Researcher: This site on a LysR family transcriptional regulator from Nocardia huaxiensis is crowded with arginines and glutamines. How does a minibinder grip a surface so charged and polar, when every group it buries must give up water?

The target sequence is MLDHLHEIEAFLTLAEELHFRRTSERLCLAQGRVSQTIRKLERRIGVPLFERSSRQAALTPTGRQLHADLAPAYQAVQQAIECPGRASPTSRSTTRHPSNTD

The starting binder is PSFEEELAAFLARMKENSTAGLRALGLSYDVDSFDYSEAESIYEELYEDGDEEGIKELRRALGFDILDKVLELNPGVKVSEESERLFESYPDQV

Structure prediction before any mutation:
């Protein structure tokens, strides 16, 4: 599953933009590549995640649920990488042994 | 028909449709100068999977990539949102 991070990134970006051109610009991919990447994810999951009309997209009910589940998890991973030691509102300092000071 | 024949037909149809769509917008572009290598790679993946709906989506997306390339190359040319909407619907009218 982690070896498909590019598909997850494309999904989250399209779910935010709801427009293939803007998504392709953010990802630096042709619009056909964005479309195919999303189709690969949809085929792996077995259900459509977007409804499409021309350059625009709308989340299906399943796509909306997946976005609700994935977006916070993706943000948490990114925040943990960018802000080590501050990733959670309820800091777990009792397990932060490296300095032994908390 | 072979994969190569079907790919060649796909590209030929794309070039004709794009030329006609651009002309409807008052634009001209040498569609043979566009780089189709990524589209060919995507087409092969879809062909191997038998994904005919994906090939339809690729056709539409490639048309927009060509339009966007033309507009990039001609920064003094402005295409209204209404004209882009008409370009989006052009293949669907046939």
């Amino acid at each position: 599953m982690l070896d498909h991070l590019h598909e997850i990134e494309a999904f989250l970006t399209l779910a935010e933009e709801l427009h293939f051109r803007r998504t392709s610009e953010r990802l630096c991919l042709a619009q056909g590549r964005v479309s195919q990447t999303i189709r690969k994810l949809e085929r792996r999951i077995g259900v459509p995640l977007f409804e499409r009309s021309s350059r625009q997209a709308a989340l299906t009910p399943t796509g909306r649920q997946l976005h609700a589940d994935l977006a916070p998890a993706y943000q948490a991973v990114q925040q943990a990488i960018e802000c080590p030691g501050r990733a959670s509102p309820t800091s777990r300092s009792t397990t932060r042994h490296p300095s032994n000071t908390d | 028909p072979s994969f190569e024949e079907e790919l060649a037909a796909f590209l030929a149809r794309m070039k004709e449709n794009s030329t006609a769509g651009l002309r409807a917008l008052g634009l001209s572009y040498d569609v043979d100068s566009f780089d189709y290598s990524e589209a060919e790679s995507i087409y092969e993946e879809l062909y191997e999977d038998g994904d005919e709906e994906g090939i339809k989506e690729l056709r539409r997306a490639l048309g927009f990539d060509i339009l966007d390339k033309v507009l990039e190359l001609n920064p003094g040319v402005k295409v209204s949102e209404e004209s882009e909407r008409l370009f989006e619907s052009y293949p669907d009218q046939v």

Modeller: It has to replace that water with suitable partners. The structures here are computed, as are the outcomes judged from their interfaces, so nothing is measured. Each variant is compared with the baseline, the best design so far.

Researcher: What about leucine 46 to methionine? This leucine, in the binder's second helix, rests against target Gln36.

Modeller: It is predicted to impair binding severely, and no reliable pose emerges. A flexible methionine may support this spot less well than branched leucine.

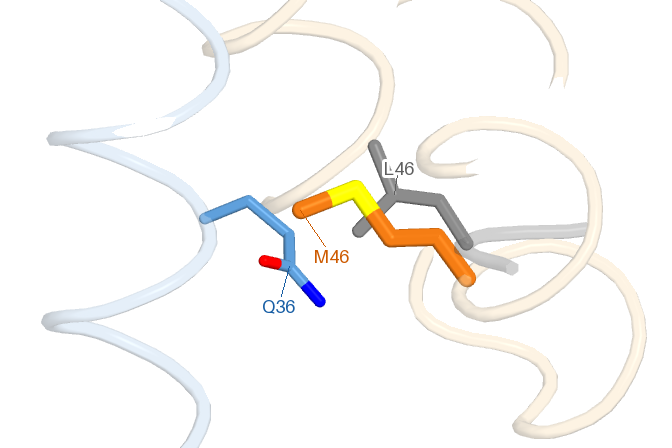
Leucine 46 to methionine near Gln36, with the old side chain gray, the new one orange and target residues blue. Dashes in these pictures mark polar contacts in a single prediction; only those that persist from model to model count as bonds in the text.

Researcher: And aspartate 65 to glutamate, in the third helix? The aspartate lies against target Gln31 and hydrogen bonds to its backbone.

Modeller: The predicted effect is positive, making this the baseline. Glu65 keeps those contacts and also bonds to the backbone of target Gly32, probably thanks to its longer reach.

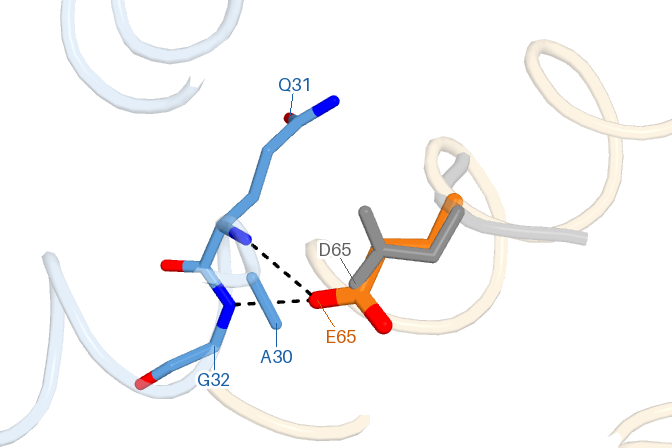
Aspartate 65 to glutamate beside target Ala30, Gln31 and Gly32.

Researcher: Take aspartate 49 to phenylalanine with glutamate 53 to glycine. The aspartate forms a salt bridge with target Arg43, while the glutamate grazes target Arg39.

Modeller: The pair is predicted to be neutral, so the baseline stays. Phe49 finds no lasting partner and Gly53 remains marginal, suggesting that this salt bridge is dispensable.

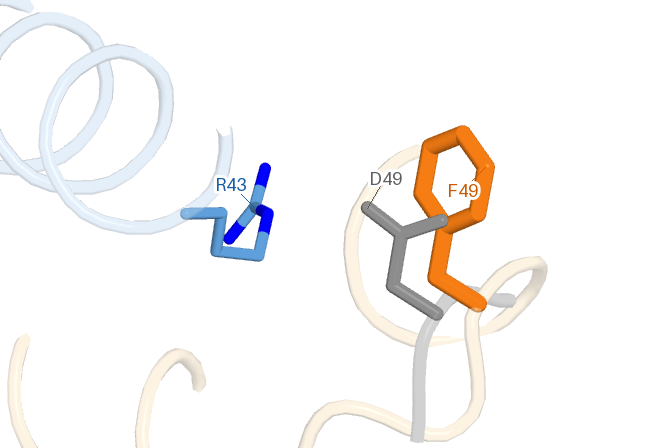
Aspartate 49 to phenylalanine near target Arg43.

Researcher: How about glutamate 16 to alanine, away from the interface in the first helix, with leucine 46 to tyrosine, against target Gln36?

Modeller: This variant is predicted to bind more tightly, and both substitutions carry forward. Tyr46 lies against target Arg39 as well as Gln36, while Ala16 makes no contact. Aromatic rings suit arginine's flat charged group, so tyrosine is the likelier contributor, though it is not isolated.

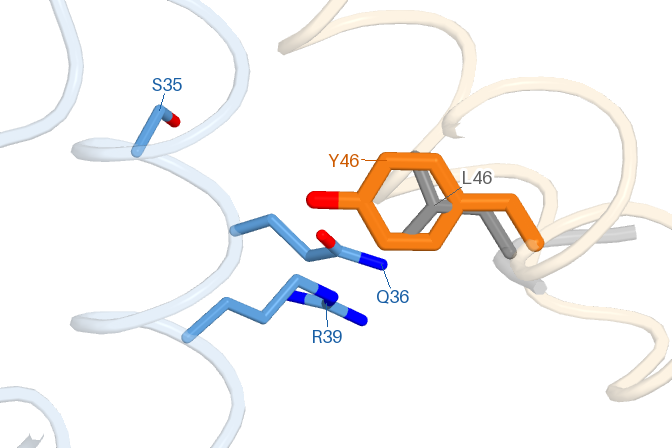
Leucine 46 to tyrosine among target Ser35, Gln36 and Arg39.

Researcher: Then tyrosine 46 to histidine with glycine 54 to serine? The tyrosine covers target Gln36 and Arg39, and the glycine only brushes Arg39.

Modeller: The predicted effect is strongly negative, with no dependable pose. The smaller, more polar ring may pack poorly, or serine may crowd a tight space.

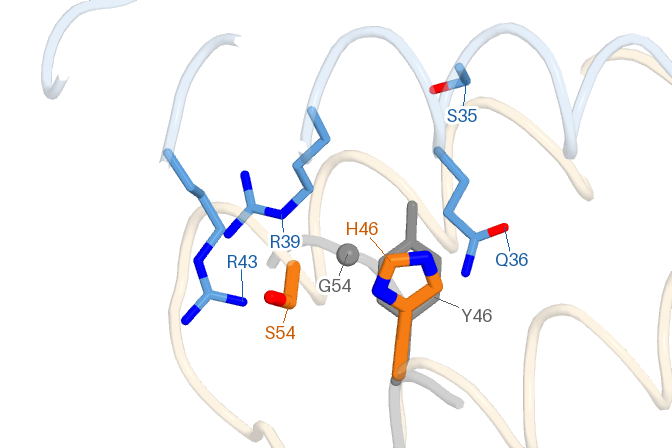
Tyrosine 46 to histidine and glycine 54 to serine, overlaid on the earlier pose near target Gln36 and Arg39.

Researcher: Consider serine 41 to isoleucine with glutamate 57 to valine. The serine hydrogen bonds to target Arg33; the glutamate bonds to target Ser35 and pairs with Arg39 and Arg52.

Modeller: They are predicted to destabilize the complex greatly, leaving its arrangement uncertain. Neither hydrocarbon side chain can replace those polar bonds, so either could be responsible.

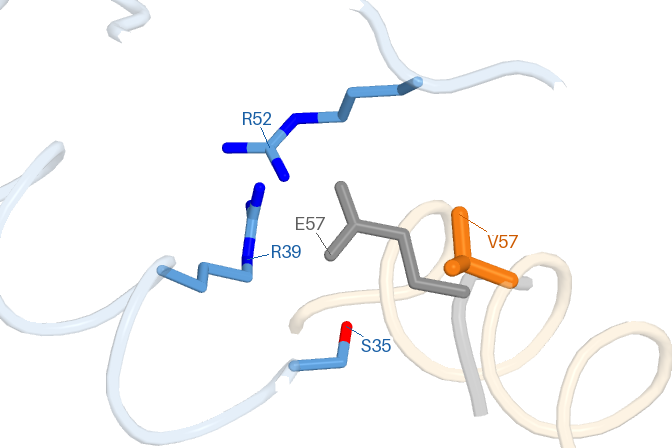
Glutamate 57 to valine, overlaid on the earlier pose near target Ser35, Arg39 and Arg52.

Researcher: What of leucine 58 to isoleucine with arginine 60 to leucine? These third-helix residues skim target Gly32 and Arg52, respectively.

Modeller: The variant is predicted to bind far more weakly, without a trustworthy pose. Such faint contacts do not explain the loss.

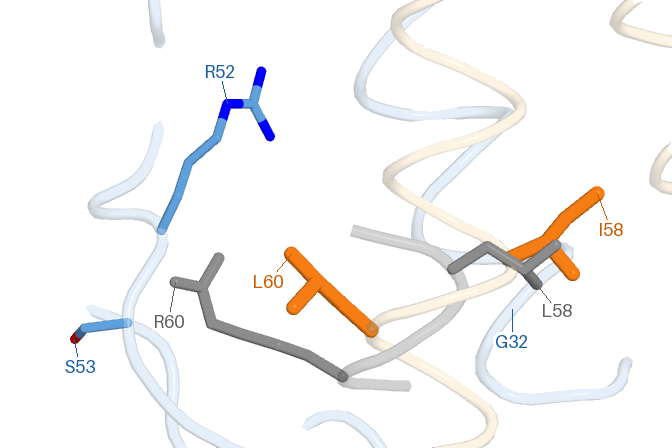
Leucine 58 to isoleucine and arginine 60 to leucine, overlaid on the earlier pose near target Gly32 and Arg52.

Researcher: And arginine 60 to isoleucine, at the edge of target Arg52, with glutamate 88 to lysine? That fourth-helix glutamate sits against target Ser54.

Modeller: This is predicted to be highly deleterious, and the binder has no clear placement. Lysine may be repelled by nearby target Arg55, but the change at 60 could also matter.

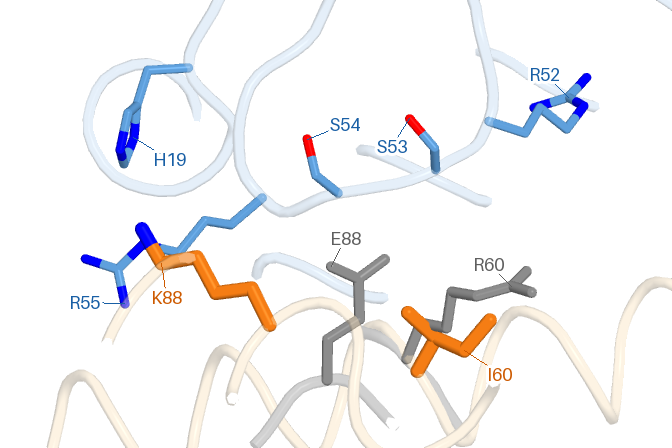
Arginine 60 to isoleucine and glutamate 88 to lysine, overlaid on the earlier pose near target Arg52, Ser54 and Arg55.

Researcher: Suppose isoleucine 42 to phenylalanine accompanies arginine 60 to lysine. The isoleucine nestles against target Gly32, Arg33 and Gln36, while the arginine just reaches Arg52.

Modeller: That is predicted to impair binding heavily, with no convincing pose. The ring may be too bulky against the target helix. However, all these replacements of binder Arg60 accompany large losses, so it may matter more than its contacts suggest.

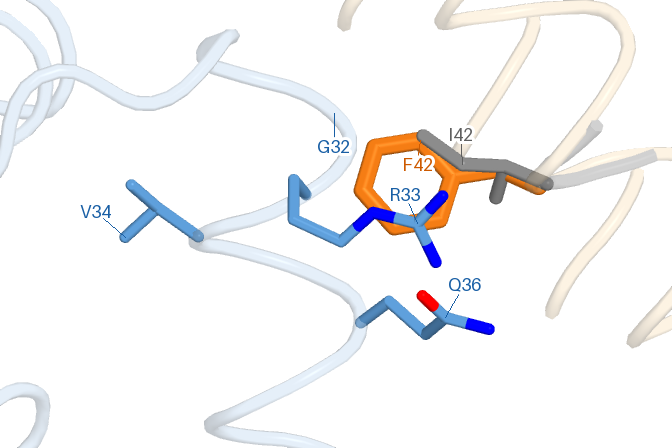
Isoleucine 42 to phenylalanine, overlaid on the earlier pose near target Gly32, Arg33 and Gln36.

Researcher: What about glutamate 57 to aspartate with glutamate 81 to tyrosine? The former engages target Ser35, Arg39 and Arg52; the latter hydrogen bonds to target Gln56.

Modeller: The predicted effect is negative. The binder shifts pose, with Asp57 keeping Ser35 and Arg39 but losing Arg52, and Tyr81 lying on target Cys28 and Leu29. Shorter reach or the ring's new partners could drive the shift.

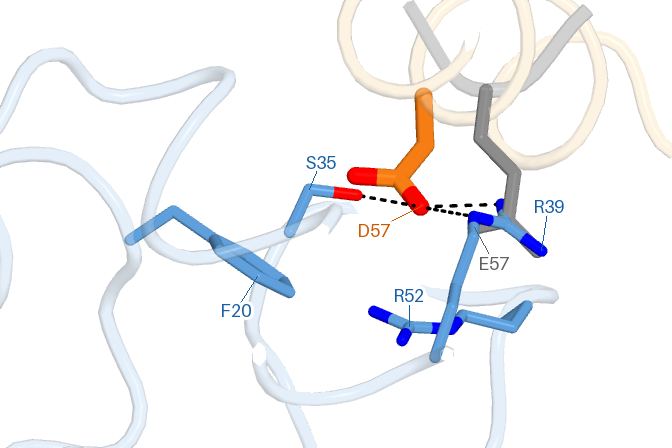
Glutamate 57 to aspartate near target Ser35, Arg39 and Arg52.

Researcher: How does glutamate 65 to aspartate fare with aspartate 68 to isoleucine? Glu65 holds the backbone of target Gly32 and Gln31. Asp68 touches target Arg21, bonds to Gln31 and pairs with Arg55.

Modeller: The pair is predicted to destabilize the complex sharply, and no pose is well supported. The starting design accommodates Asp65, so removing the acid at 68 seems the larger problem.

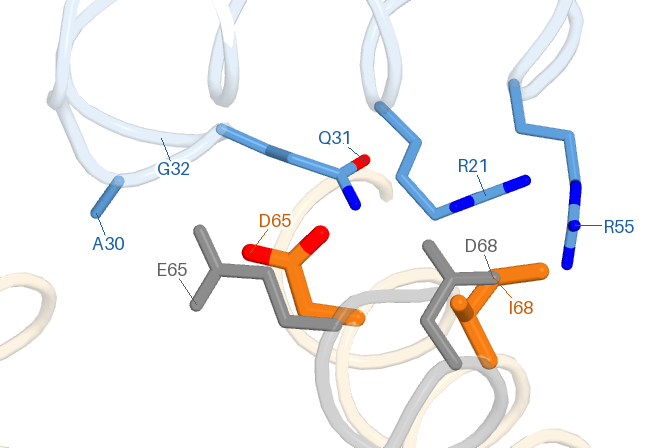
Glutamate 65 to aspartate and aspartate 68 to isoleucine, overlaid on the earlier pose near target Arg21, Gln31 and Arg55.

Researcher: And alanine 61 to aspartate? This third-helix alanine makes only glancing contact with target Gln31 and Gly32.

Modeller: It is predicted to improve binding and joins the baseline. Asp61 settles against both, forms a salt bridge with target Arg52 and takes over the Ser35 hydrogen bond from binder Glu57. A short acid apparently fills the space while satisfying its polar neighbors.

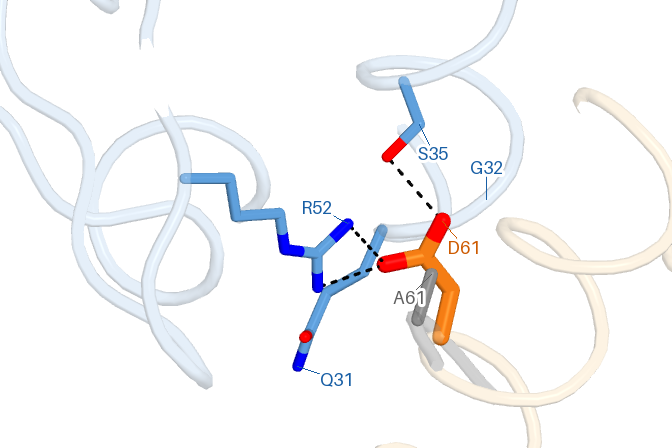
Alanine 61 to aspartate among target Gln31, Gly32, Ser35 and Arg52.

Researcher: What about glutamate 57 to leucine? The glutamate now lies along target Arg52 and pairs with its charge.

Modeller: This is predicted to be very deleterious. The pose changes, placing Leu57 against target Phe20, Gln31 and Ser35. Together with the valine and aspartate variants, this suggests that the position needs both charge and length.

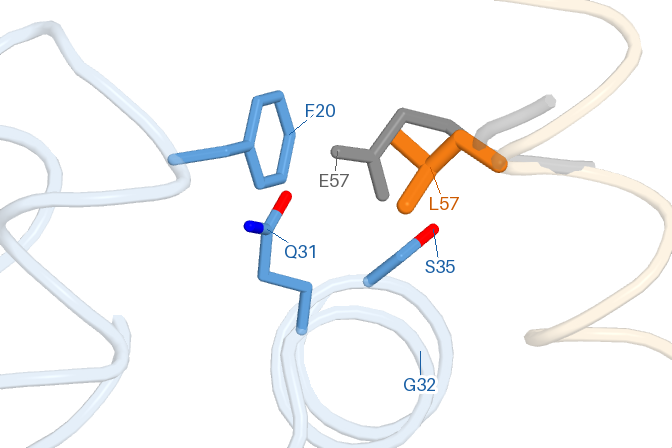
Glutamate 57 to leucine near target Phe20, Gln31 and Ser35, with the old binder overlaid on the new pose.

Researcher: Take glutamate 65 to proline with glutamate 88 to isoleucine. Glu65 touches target Ala30 and bonds to the Gln31 and Gly32 backbone; Glu88 hydrogen bonds to target Ser54.

Modeller: The variant is predicted to bind much more weakly. Pro65 merely touches Gln31, Ile88 loses contact, and binder Asp68 loses its bond to Gln31. Beyond those lost hydrogen bonds, proline may distort the helix.

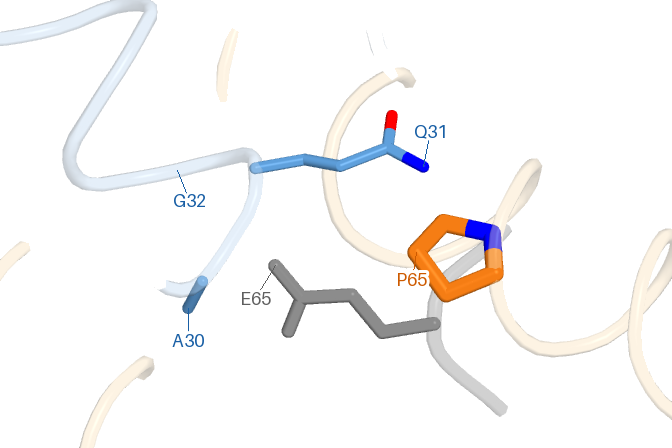
Glutamate 65 to proline beside target Ala30, Gln31 and Gly32.

Researcher: And glutamate 84 to phenylalanine, in the fourth helix? The glutamate forms a salt bridge with target Arg55.

Modeller: The predicted effect is large and negative. Phe84 rests on Arg55 and binder Glu38 gains contact with target Ala30, but binder Glu88 loses its bond to Ser54. This arginine seems to need a countercharge here more than a ring.

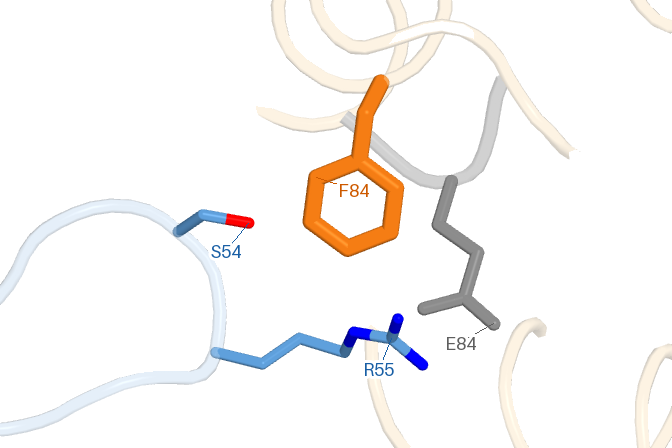
Glutamate 84 to phenylalanine near target Ser54 and Arg55.

Researcher: What of glutamate 38 to asparagine with aspartate 49 to asparagine? These second-helix acids pair with target Arg33 and Arg43, respectively.

Modeller: They are predicted to impair binding. Both salt bridges vanish, Asn38 touches target Ala30, and binder Glu88 no longer rests on Ser54. Since the earlier variant tolerates losing Asp49, position 38 is the likelier cause.

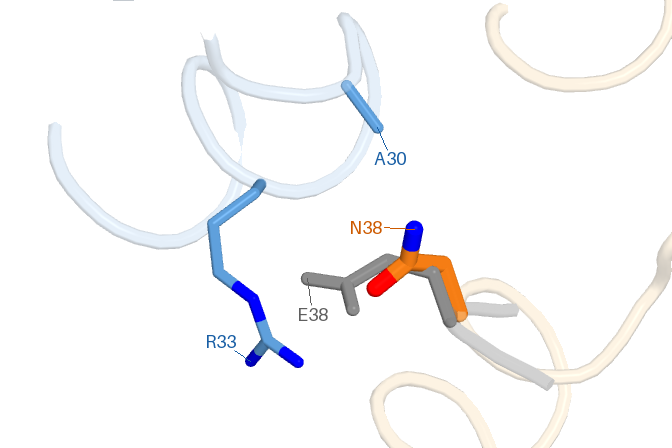
Glutamate 38 to asparagine near target Ala30 and Arg33.

Researcher: Then glutamate 38 to methionine with glutamate 88 to alanine, where the acids engage target Arg33 and Ser54, respectively?

Modeller: These are predicted to destabilize the complex substantially. Met38 lies against Arg33 without balancing its charge, and Ala88 has no steady partner. Packing alone seems a poor substitute, though the two effects cannot be separated.

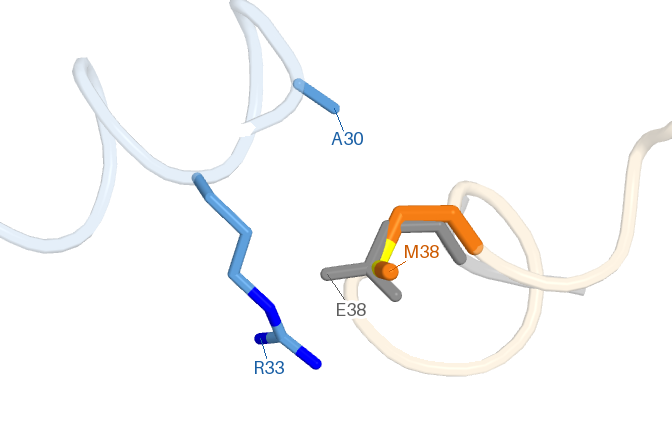
Glutamate 38 to methionine near target Ala30 and Arg33.

Researcher: How about serine 41 to tryptophan with phenylalanine 64 to glutamine? The serine bonds to target Arg33, and the phenylalanine lies against target Arg55.

Modeller: The pair is predicted to be strongly deleterious, with no credible pose. As with isoleucine, a larger residue at 41 may crowd Arg33 and forfeit the bond, while glutamine removes an aromatic face from Arg55.

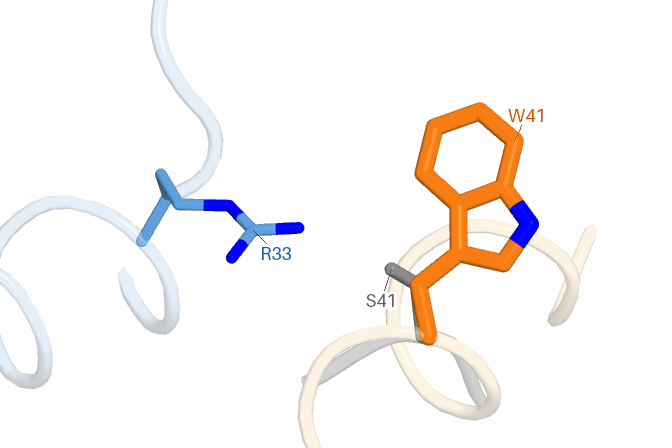
Serine 41 to tryptophan, overlaid on the earlier pose near target Arg33.

Researcher: And asparagine 17 to alanine, in the first helix, with lysine 78 to glutamate, in a loop? Neither residue has steady contact with the target.

Modeller: The pair is predicted to be beneficial, and both are kept. Neither new residue touches the target, although binder Phe64 gains contact with target Ser54. Contacts say little about why; alanine may steady its helix, or added negative charge may complement the site.

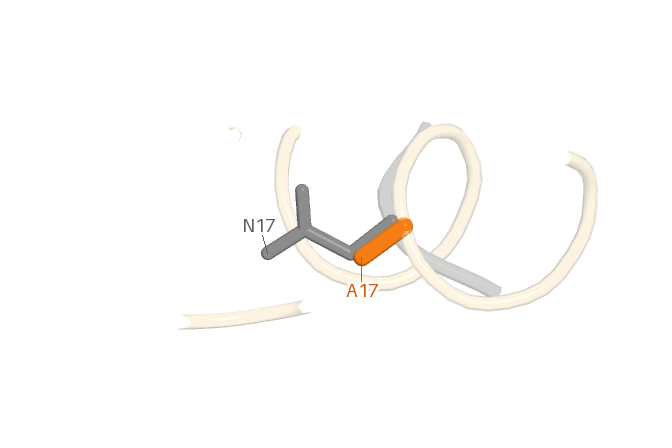
Asparagine 17 to alanine, with no target residue close enough to draw.

Researcher: Which design comes out best?

Modeller: That last variant, carrying Ala16, Ala17, Tyr46, Asp61, Glu65 and Glu78. It is predicted to bind far more tightly than the start, with a confidently modelled interface.

Its sequence is PSFEEELAAFLARMKAASTAGLRALGLSYDVDSFDYSEAESIYEEYYEDGDEEGIKELRRDLGFEILDKVLELNPGVEVSEESERLFESYPDQV

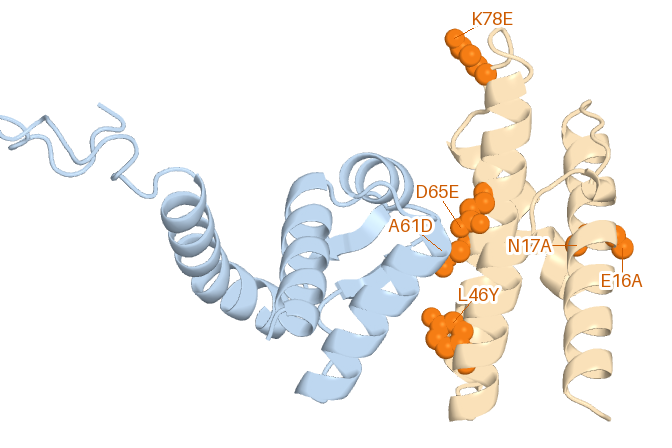
The final complex, with the target pale blue, the binder pale orange and side chains that differ from the start as orange spheres.

Researcher: So what does this target want from a binder?

Modeller: The predictions favor well-placed acids: binder Glu38 and Glu45 at target Arg33, Asp51 at Arg39 and Arg43, Glu57 and Asp61 at Arg52, and Asp68 and Glu84 at Arg55. They favor binder Glu65 reaching the backbone of target Gln31 and Gly32, with Ser41, Glu81 and Glu88 meeting Arg33, Gln56 and Ser54. Packing comes from binder Ile42 against target Gly32 and Arg33, Tyr46 over Gln36 and Arg39, and Phe64 over Ser54 and Arg55.

They argue against hydrophobic replacements for Glu57 or Glu84 and against methionine at 46. Less certainly, since the substitutions come in pairs, they discourage bulk at 41 and 42, proline at 65, replacing binder Arg60, and removing the acids at 38, 68 or 88.